# Mutations in a minibinder against an archaeal response regulator

The target is a response regulator from a Nitrososphaerota archaeon, possibly a single domain of it.

Target sequence: MEENGSLKTMIVDDEEDNLSLYKDYLSSKGHQVTSSLTANNIMDEYENTHPDITIIDYKLPGKDGIDAAIELLTKYPSAPILFVTAYDNLNKEILRNHIFENKHIDILLKPVKLIKIETCMFNLVYKDKDSIIPHLRN

Starting binder: EDRRIRRARIRIRAIRRFFRRIRRRIKRNPPMSRPFSSVPDYFEEKLDEFEEKIDEGEVDEEELDELMDYLLFFNFYVRRERRREEEEDDD

The predicted pose of the binder on its target:
């Protein structure tokens, strides 16, 4: 059983300052981070980097985060995906689309602390490995 | 310890650069909300206090993480205020 301290993380957010802060924080915790301002090439980037977790903003110029997630899950149904978004109605859109049923996805509503993002990353990647995550449940 | 101090200086300089970009953005298109008027001076004070601690050999990574959270939240609220202004313009 491998330790769950370092994750390959792909982040898509259209705000450069957000990406810089996410990348600095997650890199400081030992994660390997790649980032993009758009989801337009999400599949190519996913296949080139093979991330453990993909973090996507819902509202993006061009290909939006829902469409990007659908594309990923169509080919990689087990891909962990974390939405970090300002849109509070994303829950309804996800529940309406059956492709998201029984998938490793979660939604965090901005603004959200960086530690919460990292905690959700671990939960999504190690969902059935409670021996590692229970330390964070309190 | 020297590696932790060096890393902390790199990170605080990055945080200060990001903050200054946000501050310039606010100056060009100021939000109408009152809470944003005092935040830049407060944040500069906190960055200065953190750098003083680094100069004394103190590195508190939790405090650095909190400064990053603060900047992330500040940027979020600045962007949200801009979206409200766009809605008032009625395209």
């Amino acid at each position: 059983m491998e330790e769950n301290g370092s994750l390959k993380t792909m982040i898509v957010d259209d705000e450069e300052d957000n990406l810089s802060l996410y990348k600095d924080y997650l890199s400081s915790k030992g994660h390997q981070v790649t980032s993009s301002l758009t989801a337009n090439n999400i599949m190519d980037e996913y296949e080139n980097t093979h991330p453990d977790i993909t973090i996507i903003d819902y509202k993006l110029p061009g290909k939006d985060g829902i469409d990007a997630a659908i594309e990923l899950l169509t080919k990689y149904p087990s891909a962990p995906i974390l939405f970090v978004t300002a849109y509070d109605n994303l829950n309804k859109e996800i529940l309406r689309n059956h492709i998201f049923e029984n998938k490793h996805i979660d939604i965090l509503l901005k603004p959200v602390k960086l530690i919460k993002i990292e905690t959700c990353m671990f939960n999504l990647v190690y969902k059935d490995k409670d021996s590692i995550i229970p330390h964070l449940r309190n | 310890e020297d590696r932790r101090i060096r890393r902390a200086r790199i990170r605080i300089r990055a945080i200060r650069r990001f903050f200054r970009r946000i501050r310039r953005r606010i100056k060009r298109n100021p939000p109408m909300s009152r809470p944003f008027s005092s935040v830049p001076d407060y944040f500069e004070e906190k960055l200065d206090e953190f750098e003083e601690k680094i100069d004394e050999g103190e590195v508190d990574e939790e405090e650095l993480d909190e400064l990053m959270d603060y900047l992330l939240f500040f940027n979020f609220y600045v962007r949200r205020e801009r979206r409200r202004e766009e809605e008032e313009d009625d395209d």

Every structure and binding outcome here is a computed prediction, and none has been measured in the laboratory.

1. The first mutant combines Ile22Leu and Leu72Glu. The binder's Ile22, in helix 1, grazes target Asp17, while its Leu72, in helix 3, nestles among target Asn18, Leu21, Tyr22 and Leu114. True or false: these mutations strengthen predicted binding. False; it gets far weaker, and the starting binder remains the working design. The mutant cannot be placed reliably on the target. Burying a carboxylate in a largely nonpolar pocket is the likelier cause, since Ile22Leu is conservative.

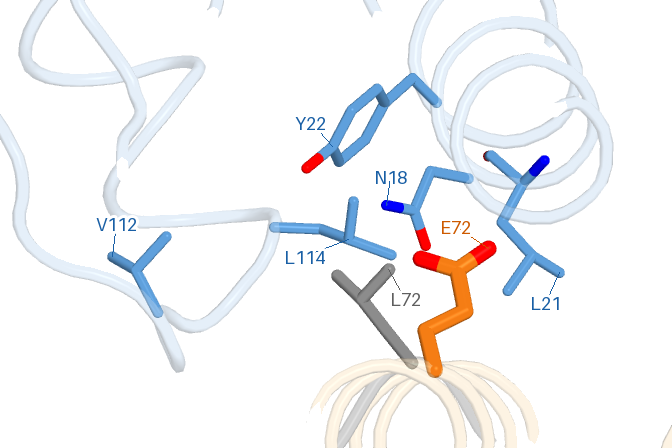
Leu72Glu, overlaid on the earlier pose, with target Asn18, Leu21, Tyr22, Val112 and Leu114; in close-ups, old side chains are gray, new ones orange and target residues blue. In every panel, a dashed line is a polar contact in that particular model; some don't hold up in repeat predictions, and the text doesn't count them.

2. Next come Lys53Met and Phe76His. Lys53, in helix 2, has no lasting target contact, whereas Phe76, in helix 3, lies against target Ala86, Lys110 and Pro111. True or false: the mutant is predicted to bind less well than the working design. True, and it is set aside. Its position on the target is uncertain. Histidine, smaller and more polar, probably covers this patch less well than phenylalanine.

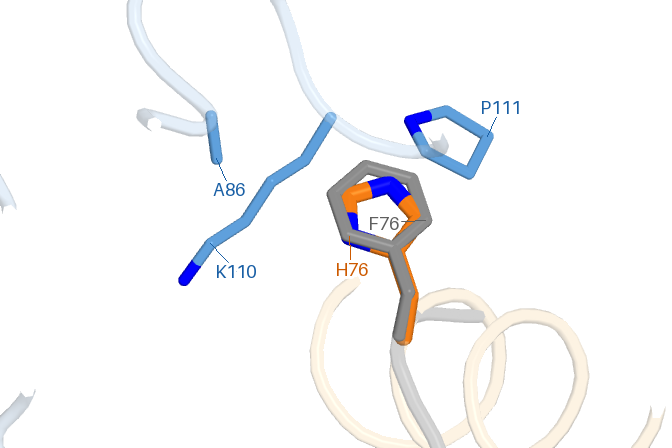
Phe76His with target Ala86, Lys110 and Pro111.

3. Glu1Pro changes the binder's first residue, which makes no steady contact. Asp65Asn changes a helix 3 residue that rests on target Tyr25 and forms a salt bridge with target Lys29. Do they compromise predicted recognition? No, it is about the same, and neither is kept. Asn65 loses the salt bridge but stays on Tyr25, suggesting that the charge pair contributes little.

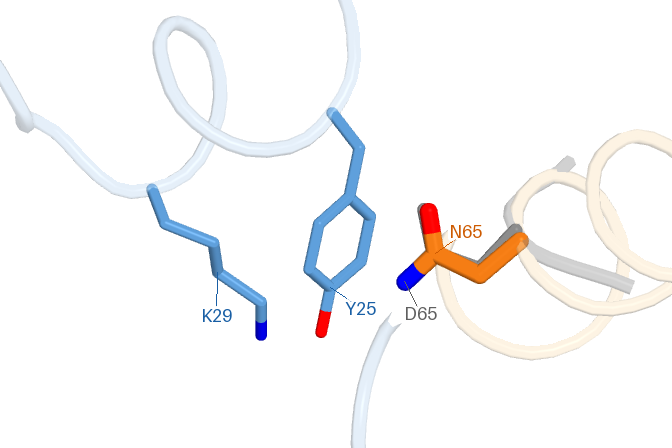
Asp65Asn with target Tyr25 and Lys29.

4. Arg21His alters a helix 1 residue that forms a salt bridge with target Asp17, and Phe76His again alters the ring on target Ala86, Lys110 and Pro111. Is predicted binding preserved? No, it is reduced, and the working design stands. His21 hydrogen-bonds to Asp17, while His76 keeps Lys110 and Pro111 but loses Ala86. Both mutants carrying His76 fare worse, which points to that mutation.

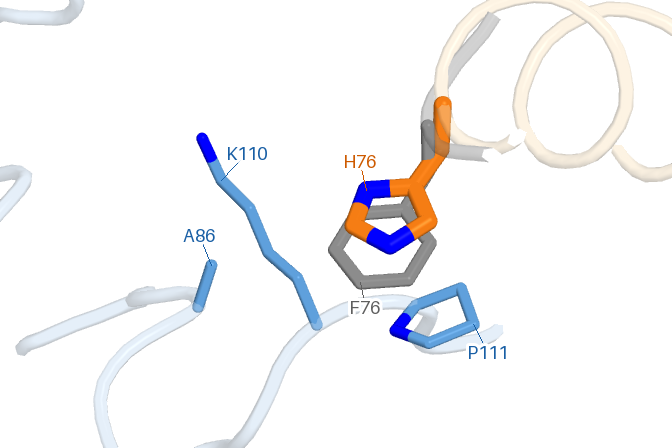
Phe76His beside target Ala86, Lys110 and Pro111.

5. Arg21Lys changes the partner of target Asp17, and Leu71Glu changes a helix 3 residue lying on target Leu21. True or false: the pair improves modelled binding. False; it falls sharply, and both are dropped. No dependable complex emerges. Lysine retains the positive charge, so suspicion falls mainly on placing an acid against the target's leucine.

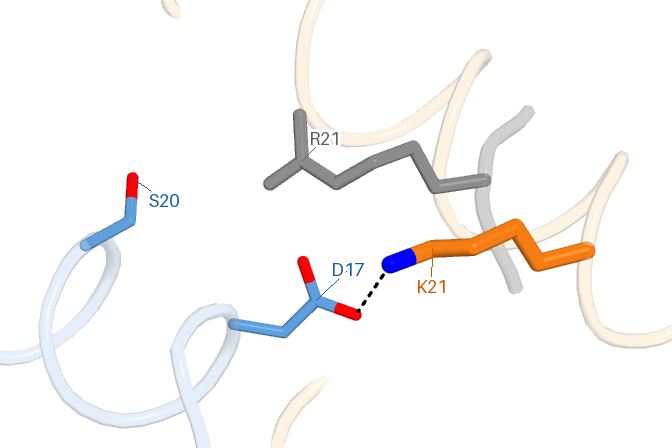
Arg21Lys with target Asp17 and Ser20.

6. Ser37Gly lies in helix 2, without steady target contact. Met68Ser, in helix 3, replaces a side chain touching target Leu21, Asp24, Tyr25 and Leu114. True or false: expected binding drops below that of the working design. False; it improves, and this mutant becomes the working design. Ser68 only brushes Leu21 and Leu114. The binder's Arg7 and Arg11 now pack against target Ser28 and Asp24, respectively, while its Asn75 loses a hydrogen bond to target Asn18. A smaller residue may let the helices settle differently, though Gly37 could also contribute.

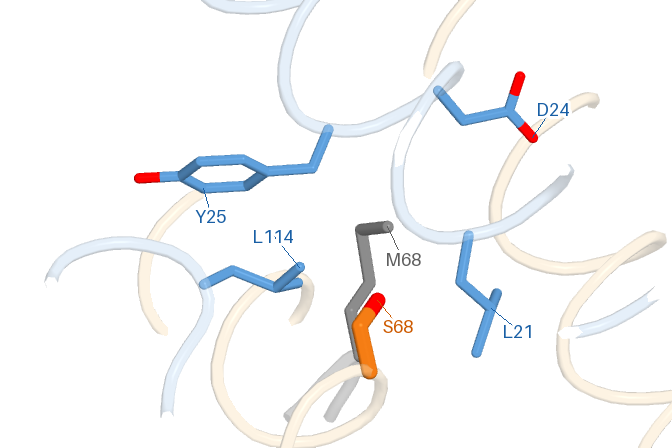
Met68Ser with target Leu21, Asp24, Tyr25 and Leu114.

7. Arg7Leu replaces the helix 1 residue resting on target Ser28, and Leu71Glu replaces the one on target Leu21. Does this compromise computed recognition? Yes, severely, so neither is retained. The model finds no convincing arrangement. This repeats the earlier result with Glu71 and strengthens the inference that a charge is unwelcome there.

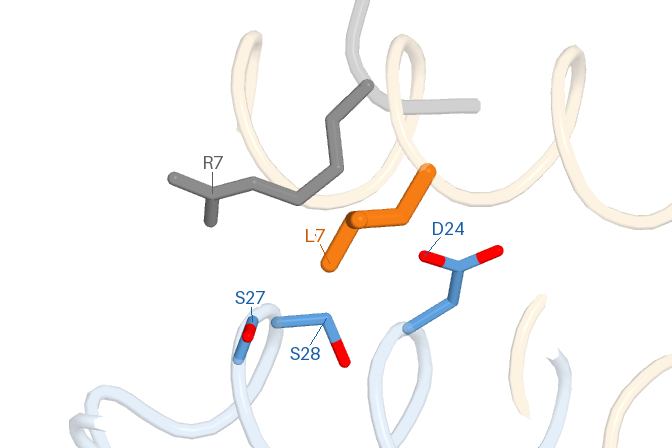
Arg7Leu, overlaid on the earlier pose, with target Asp24, Ser27 and Ser28.

8. Arg21Tyr and Arg79Met replace arginines in helices 1 and 3 that form salt bridges with target Asp17 and Glu15, respectively. Does predicted binding hold up? No, it declines, and the arginines stay. Tyr21 and Met79 only skim those residues. Leaving both acids without these polar partners probably costs binding, but the two effects cannot be separated.

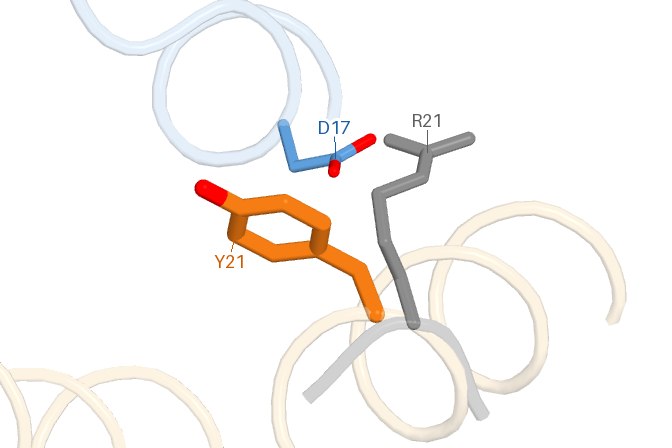
Arg21Tyr with target Asp17.

9. Asp65Phe alters the contact with target Tyr25 and Lys29, and Leu71Tyr the contact with target Leu21. True or false: these rings strengthen predicted binding. False; it is essentially unchanged, and they are not adopted. Phe65 keeps Tyr25 but not Lys29. Tyr71 stays on Leu21 and hydrogen-bonds to target Asp17. The binder's Arg11 gains a salt bridge to target Asp24, while Arg7 and Arg11 let go of target Ser28, so gains and losses may cancel.

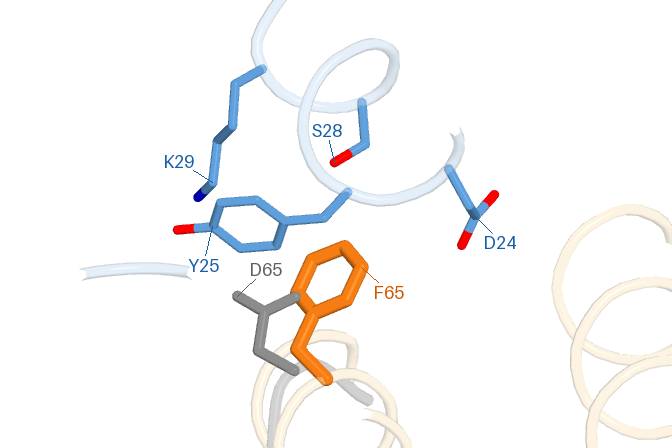
Asp65Phe with target Asp24, Tyr25, Ser28 and Lys29.

10. Leu71Phe changes the neighbour of target Leu21, and Arg83Ala changes a helix 3 residue with no stable target contact. True or false: the mutant is expected to bind less well. True, and it goes no further. Phe71 still meets Leu21, but the binder's Arg11 no longer packs on target Asp24. Phenylalanine may bring tyrosine's bulk without its compensating hydrogen bond, although an indirect effect of Ala83 remains possible.

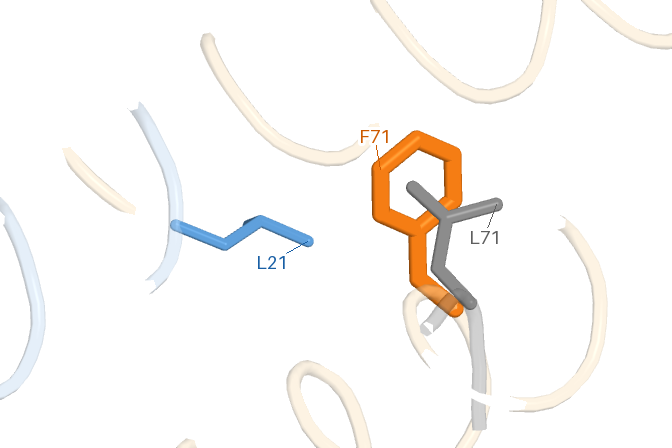
Leu71Phe with target Leu21.

11. Leu72Tyr and Phe73Trp enlarge adjacent residues. Leu72 occupies the pocket of target Asn18, Leu21, Tyr22 and Leu114, and Phe73 covers target Pro111, Val112 and Lys113. Is modelled recognition compromised? Yes, greatly, and both are discarded. The binder has no well-defined placement. Crowding is a plausible cause, particularly in the pocket, though either ring could be responsible.

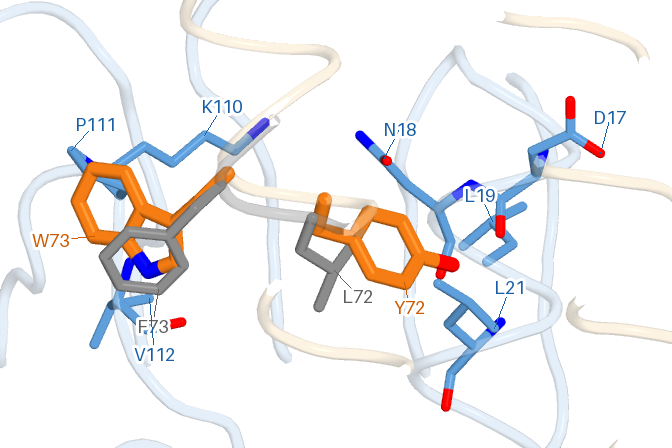
Leu72Tyr and Phe73Trp, overlaid on the earlier pose, with target Asp17, Asn18, Leu19, Leu21, Lys110, Pro111 and Val112.

12. Glu1Pro and Asp65Asn return, now alongside Gly37 and Ser68. Glu1 still has no steady partner, and Asp65 contacts target Tyr25 and Lys29. Is predicted binding preserved? Yes, essentially, and the working design is unchanged. Asn65 keeps only Tyr25, and the binder's Arg11 loses a hydrogen bond to target Ser28. Again the Lys29 salt bridge seems dispensable.

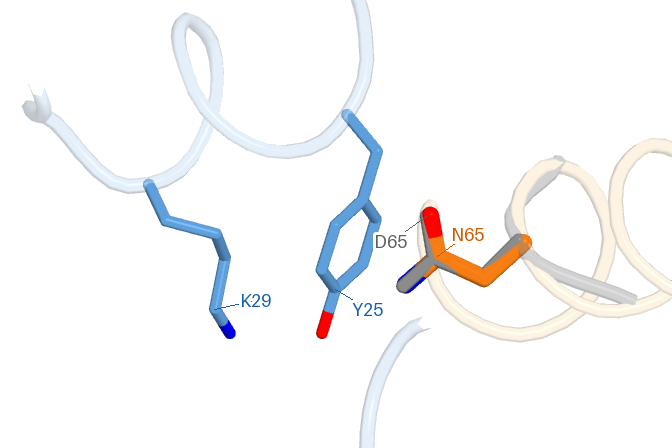
Asp65Asn beside target Tyr25 and Lys29.

13. Ile15Ala trims a helix 1 residue that lightly touches target Leu21, and Ser33Ala changes a loop residue with no regular target contact. True or false: computed binding gets stronger. False; it weakens, and the mutant is dropped. Neither alanine holds a contact. The binder's Asn75 regains target Asn18, but its Tyr77 leaves target Pro111. Ile15 may help support the binder's helices, though the contacts do not settle the cause.

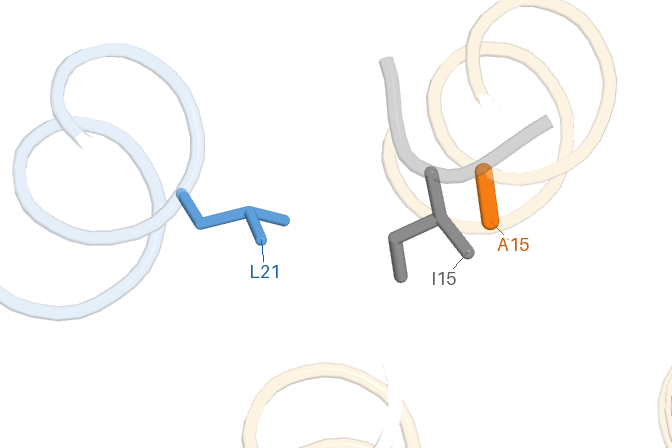
Ile15Ala with target Leu21.

14. Leu72Val shortens the residue among target Asn18, Leu21, Tyr22 and Leu114, while Arg83Met changes one without a steady partner. True or false: predicted binding falls short of the working design's. True, so neither is kept. Val72 only just reaches target Leu21 and Val112, and Met83 makes no lasting contact. Valine probably leaves the pocket underfilled.

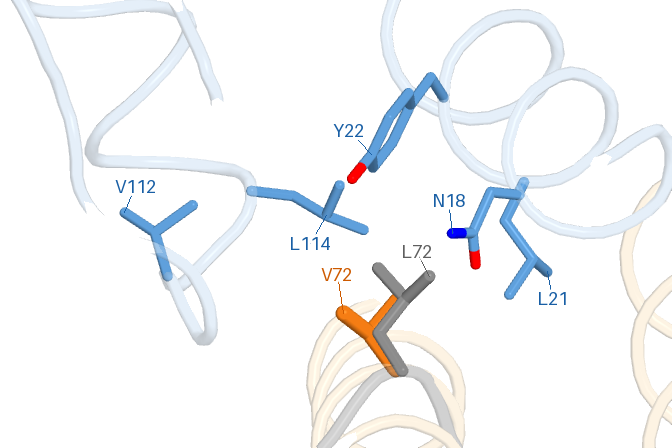
Leu72Val with target Asn18, Leu21, Tyr22, Val112 and Leu114.

15. Arg21His and Asp65Asn replace the salt-bridge partners of target Asp17 and Lys29; Asp65 also touches target Tyr25. Do they compromise expected recognition? No, it improves, and both enter the working design. His21 packs against Asp17 and hydrogen-bonds to it, Asn65 stays on Tyr25, and the binder's Arg11 loses its bond to target Ser28. Because Asn65 made little difference alongside Pro1, the compact histidine may be the useful change, though it is never tested alone. Its earlier pairing with His76 may have masked a benefit.

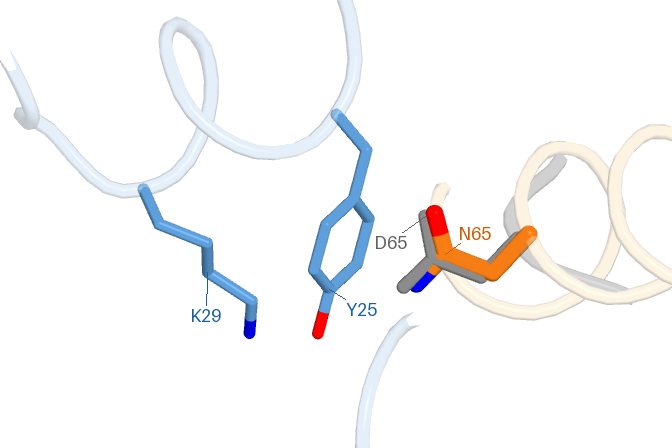
Asp65Asn next to target Tyr25 and Lys29.

16. Ala14Ile enlarges a helix 1 residue that grazes target Leu21 and Asp24. Asp69Glu lengthens a helix 3 residue that touches target Lys113 and hydrogen-bonds to the backbone of target Leu114. Is modelled binding maintained? No, it is reduced, and both are left behind. Ile14 meets target Ser20. Glu69 keeps the backbone bond, packs on Leu114 and adds a salt bridge to Lys113, while the binder's Arg11 gains one to Asp24. These added contacts do not explain the decline.

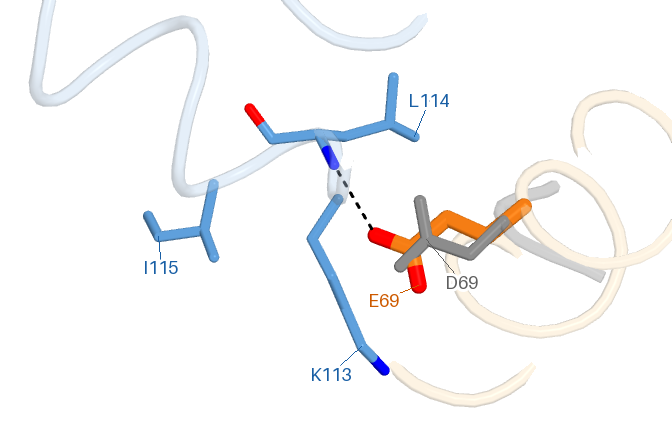
Asp69Glu with target Lys113, Leu114 and Ile115.

17. Arg11Trp replaces a helix 1 residue lying against target Asp24, and His21Ile replaces the hydrogen-bond partner of target Asp17. True or false: predicted binding strengthens. False; it is far weaker, and the working design stands. The complex is too uncertain to assign contacts. Facing both acids with hydrophobic side chains probably shields them from water with little in return.

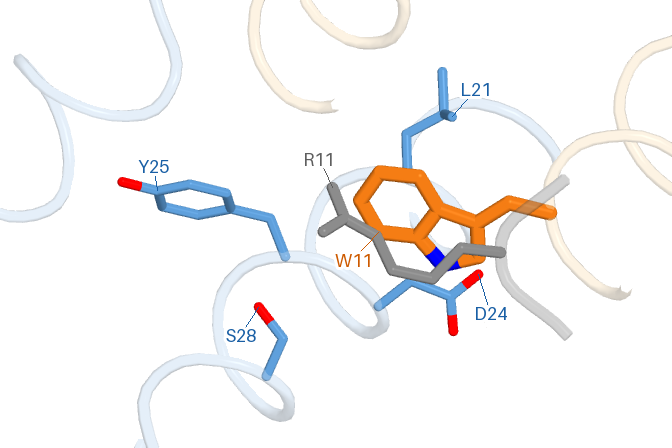
Arg11Trp with target Leu21, Asp24, Tyr25 and Ser28.

18. Ala14Arg changes the residue that brushes target Leu21 and Asp24, and Phe73Glu the one spanning target Pro111, Val112 and Lys113. True or false: the mutant is computed to bind less well. False; it binds better in the prediction and becomes the working design. Arg14 forms a salt bridge with Asp24. Glu73 keeps only Pro111, and the binder's Asp69 now packs against target Leu114. The new charge pair may help, as may an acid near the target's lysines, but neither mutation is isolated.

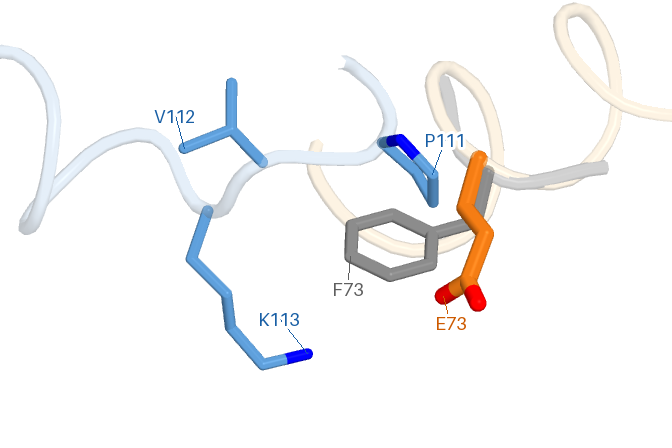
Phe73Glu with target Pro111, Val112 and Lys113.

19. His21Asn changes the residue bonded to target Asp17, and Arg25Val removes a helix 1 salt bridge to target Glu15. Does this compromise predicted recognition? No, it is about the same, and the mutations are not carried forward. Asn21 preserves the hydrogen bond, Val25 has no steady contact, and the binder's Asn75 bonds to target Asn18. A compact donor seems sufficient at position 21, and the binder's Arg79 may be partner enough for Glu15.

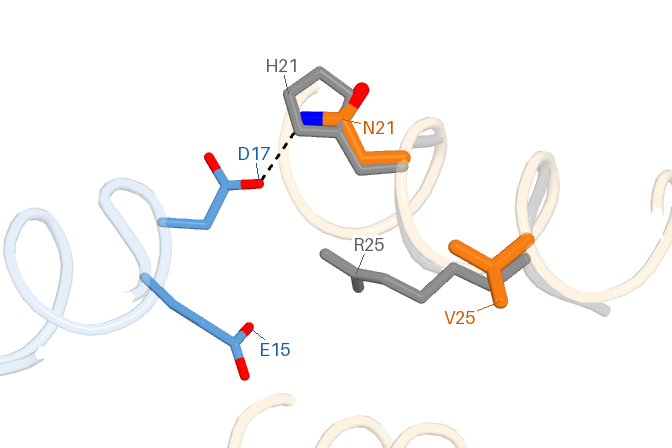
His21Asn and Arg25Val with target Glu15 and Asp17.

The best design overall is mutant 18, carrying Ala14Arg, Arg21His, Ser37Gly, Asp65Asn, Met68Ser and Phe73Glu. It is predicted to bind far better than the starting binder, with a confidently modelled interface.

Final binder: EDRRIRRARIRIRRIRRFFRHIRRRIKRNPPMSRPFGSVPDYFEEKLDEFEEKIDEGEVDEEELNELSDYLLEFNFYVRRERRREEEEDDD

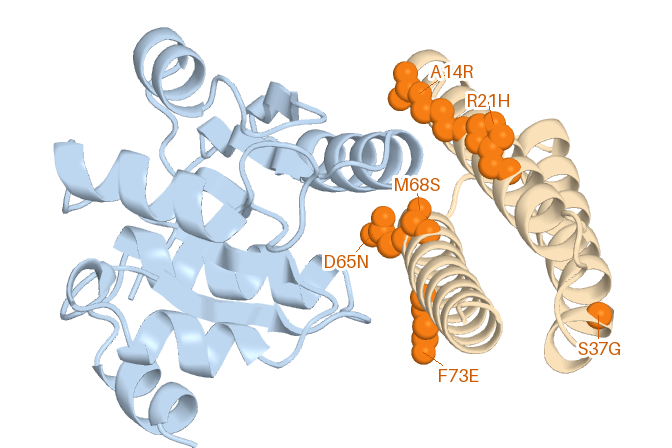
The whole final complex, with the target pale blue, the binder pale orange and side chains that differ from the start as orange spheres.

The predictions favor a closely fitted nonpolar centre on the binder's helix 3. Leu72 fills the pocket of target Asn18, Leu21, Tyr22 and Leu114, and Phe76 covers target Ala86, Lys110 and Pro111. Position 71 suits leucine, with tyrosine tolerated, and position 68 can be as small as serine. Asp69 bonds to the backbone of target Leu114, while position 73 needs no ring and position 65 no charge.

Around this centre, the predictions favor polar partners for the target's acids: Arg11 and Arg14 at Asp24, a compact hydrogen-bond donor at position 21 for Asp17, and Arg79 at Glu15. With the caution that mutations were made in pairs, they argue against glutamate at 71 or 72, a smaller or bulkier residue at 72, histidine at 76, and hydrophobic replacements for the residues that meet those acids, Arg25 excepted.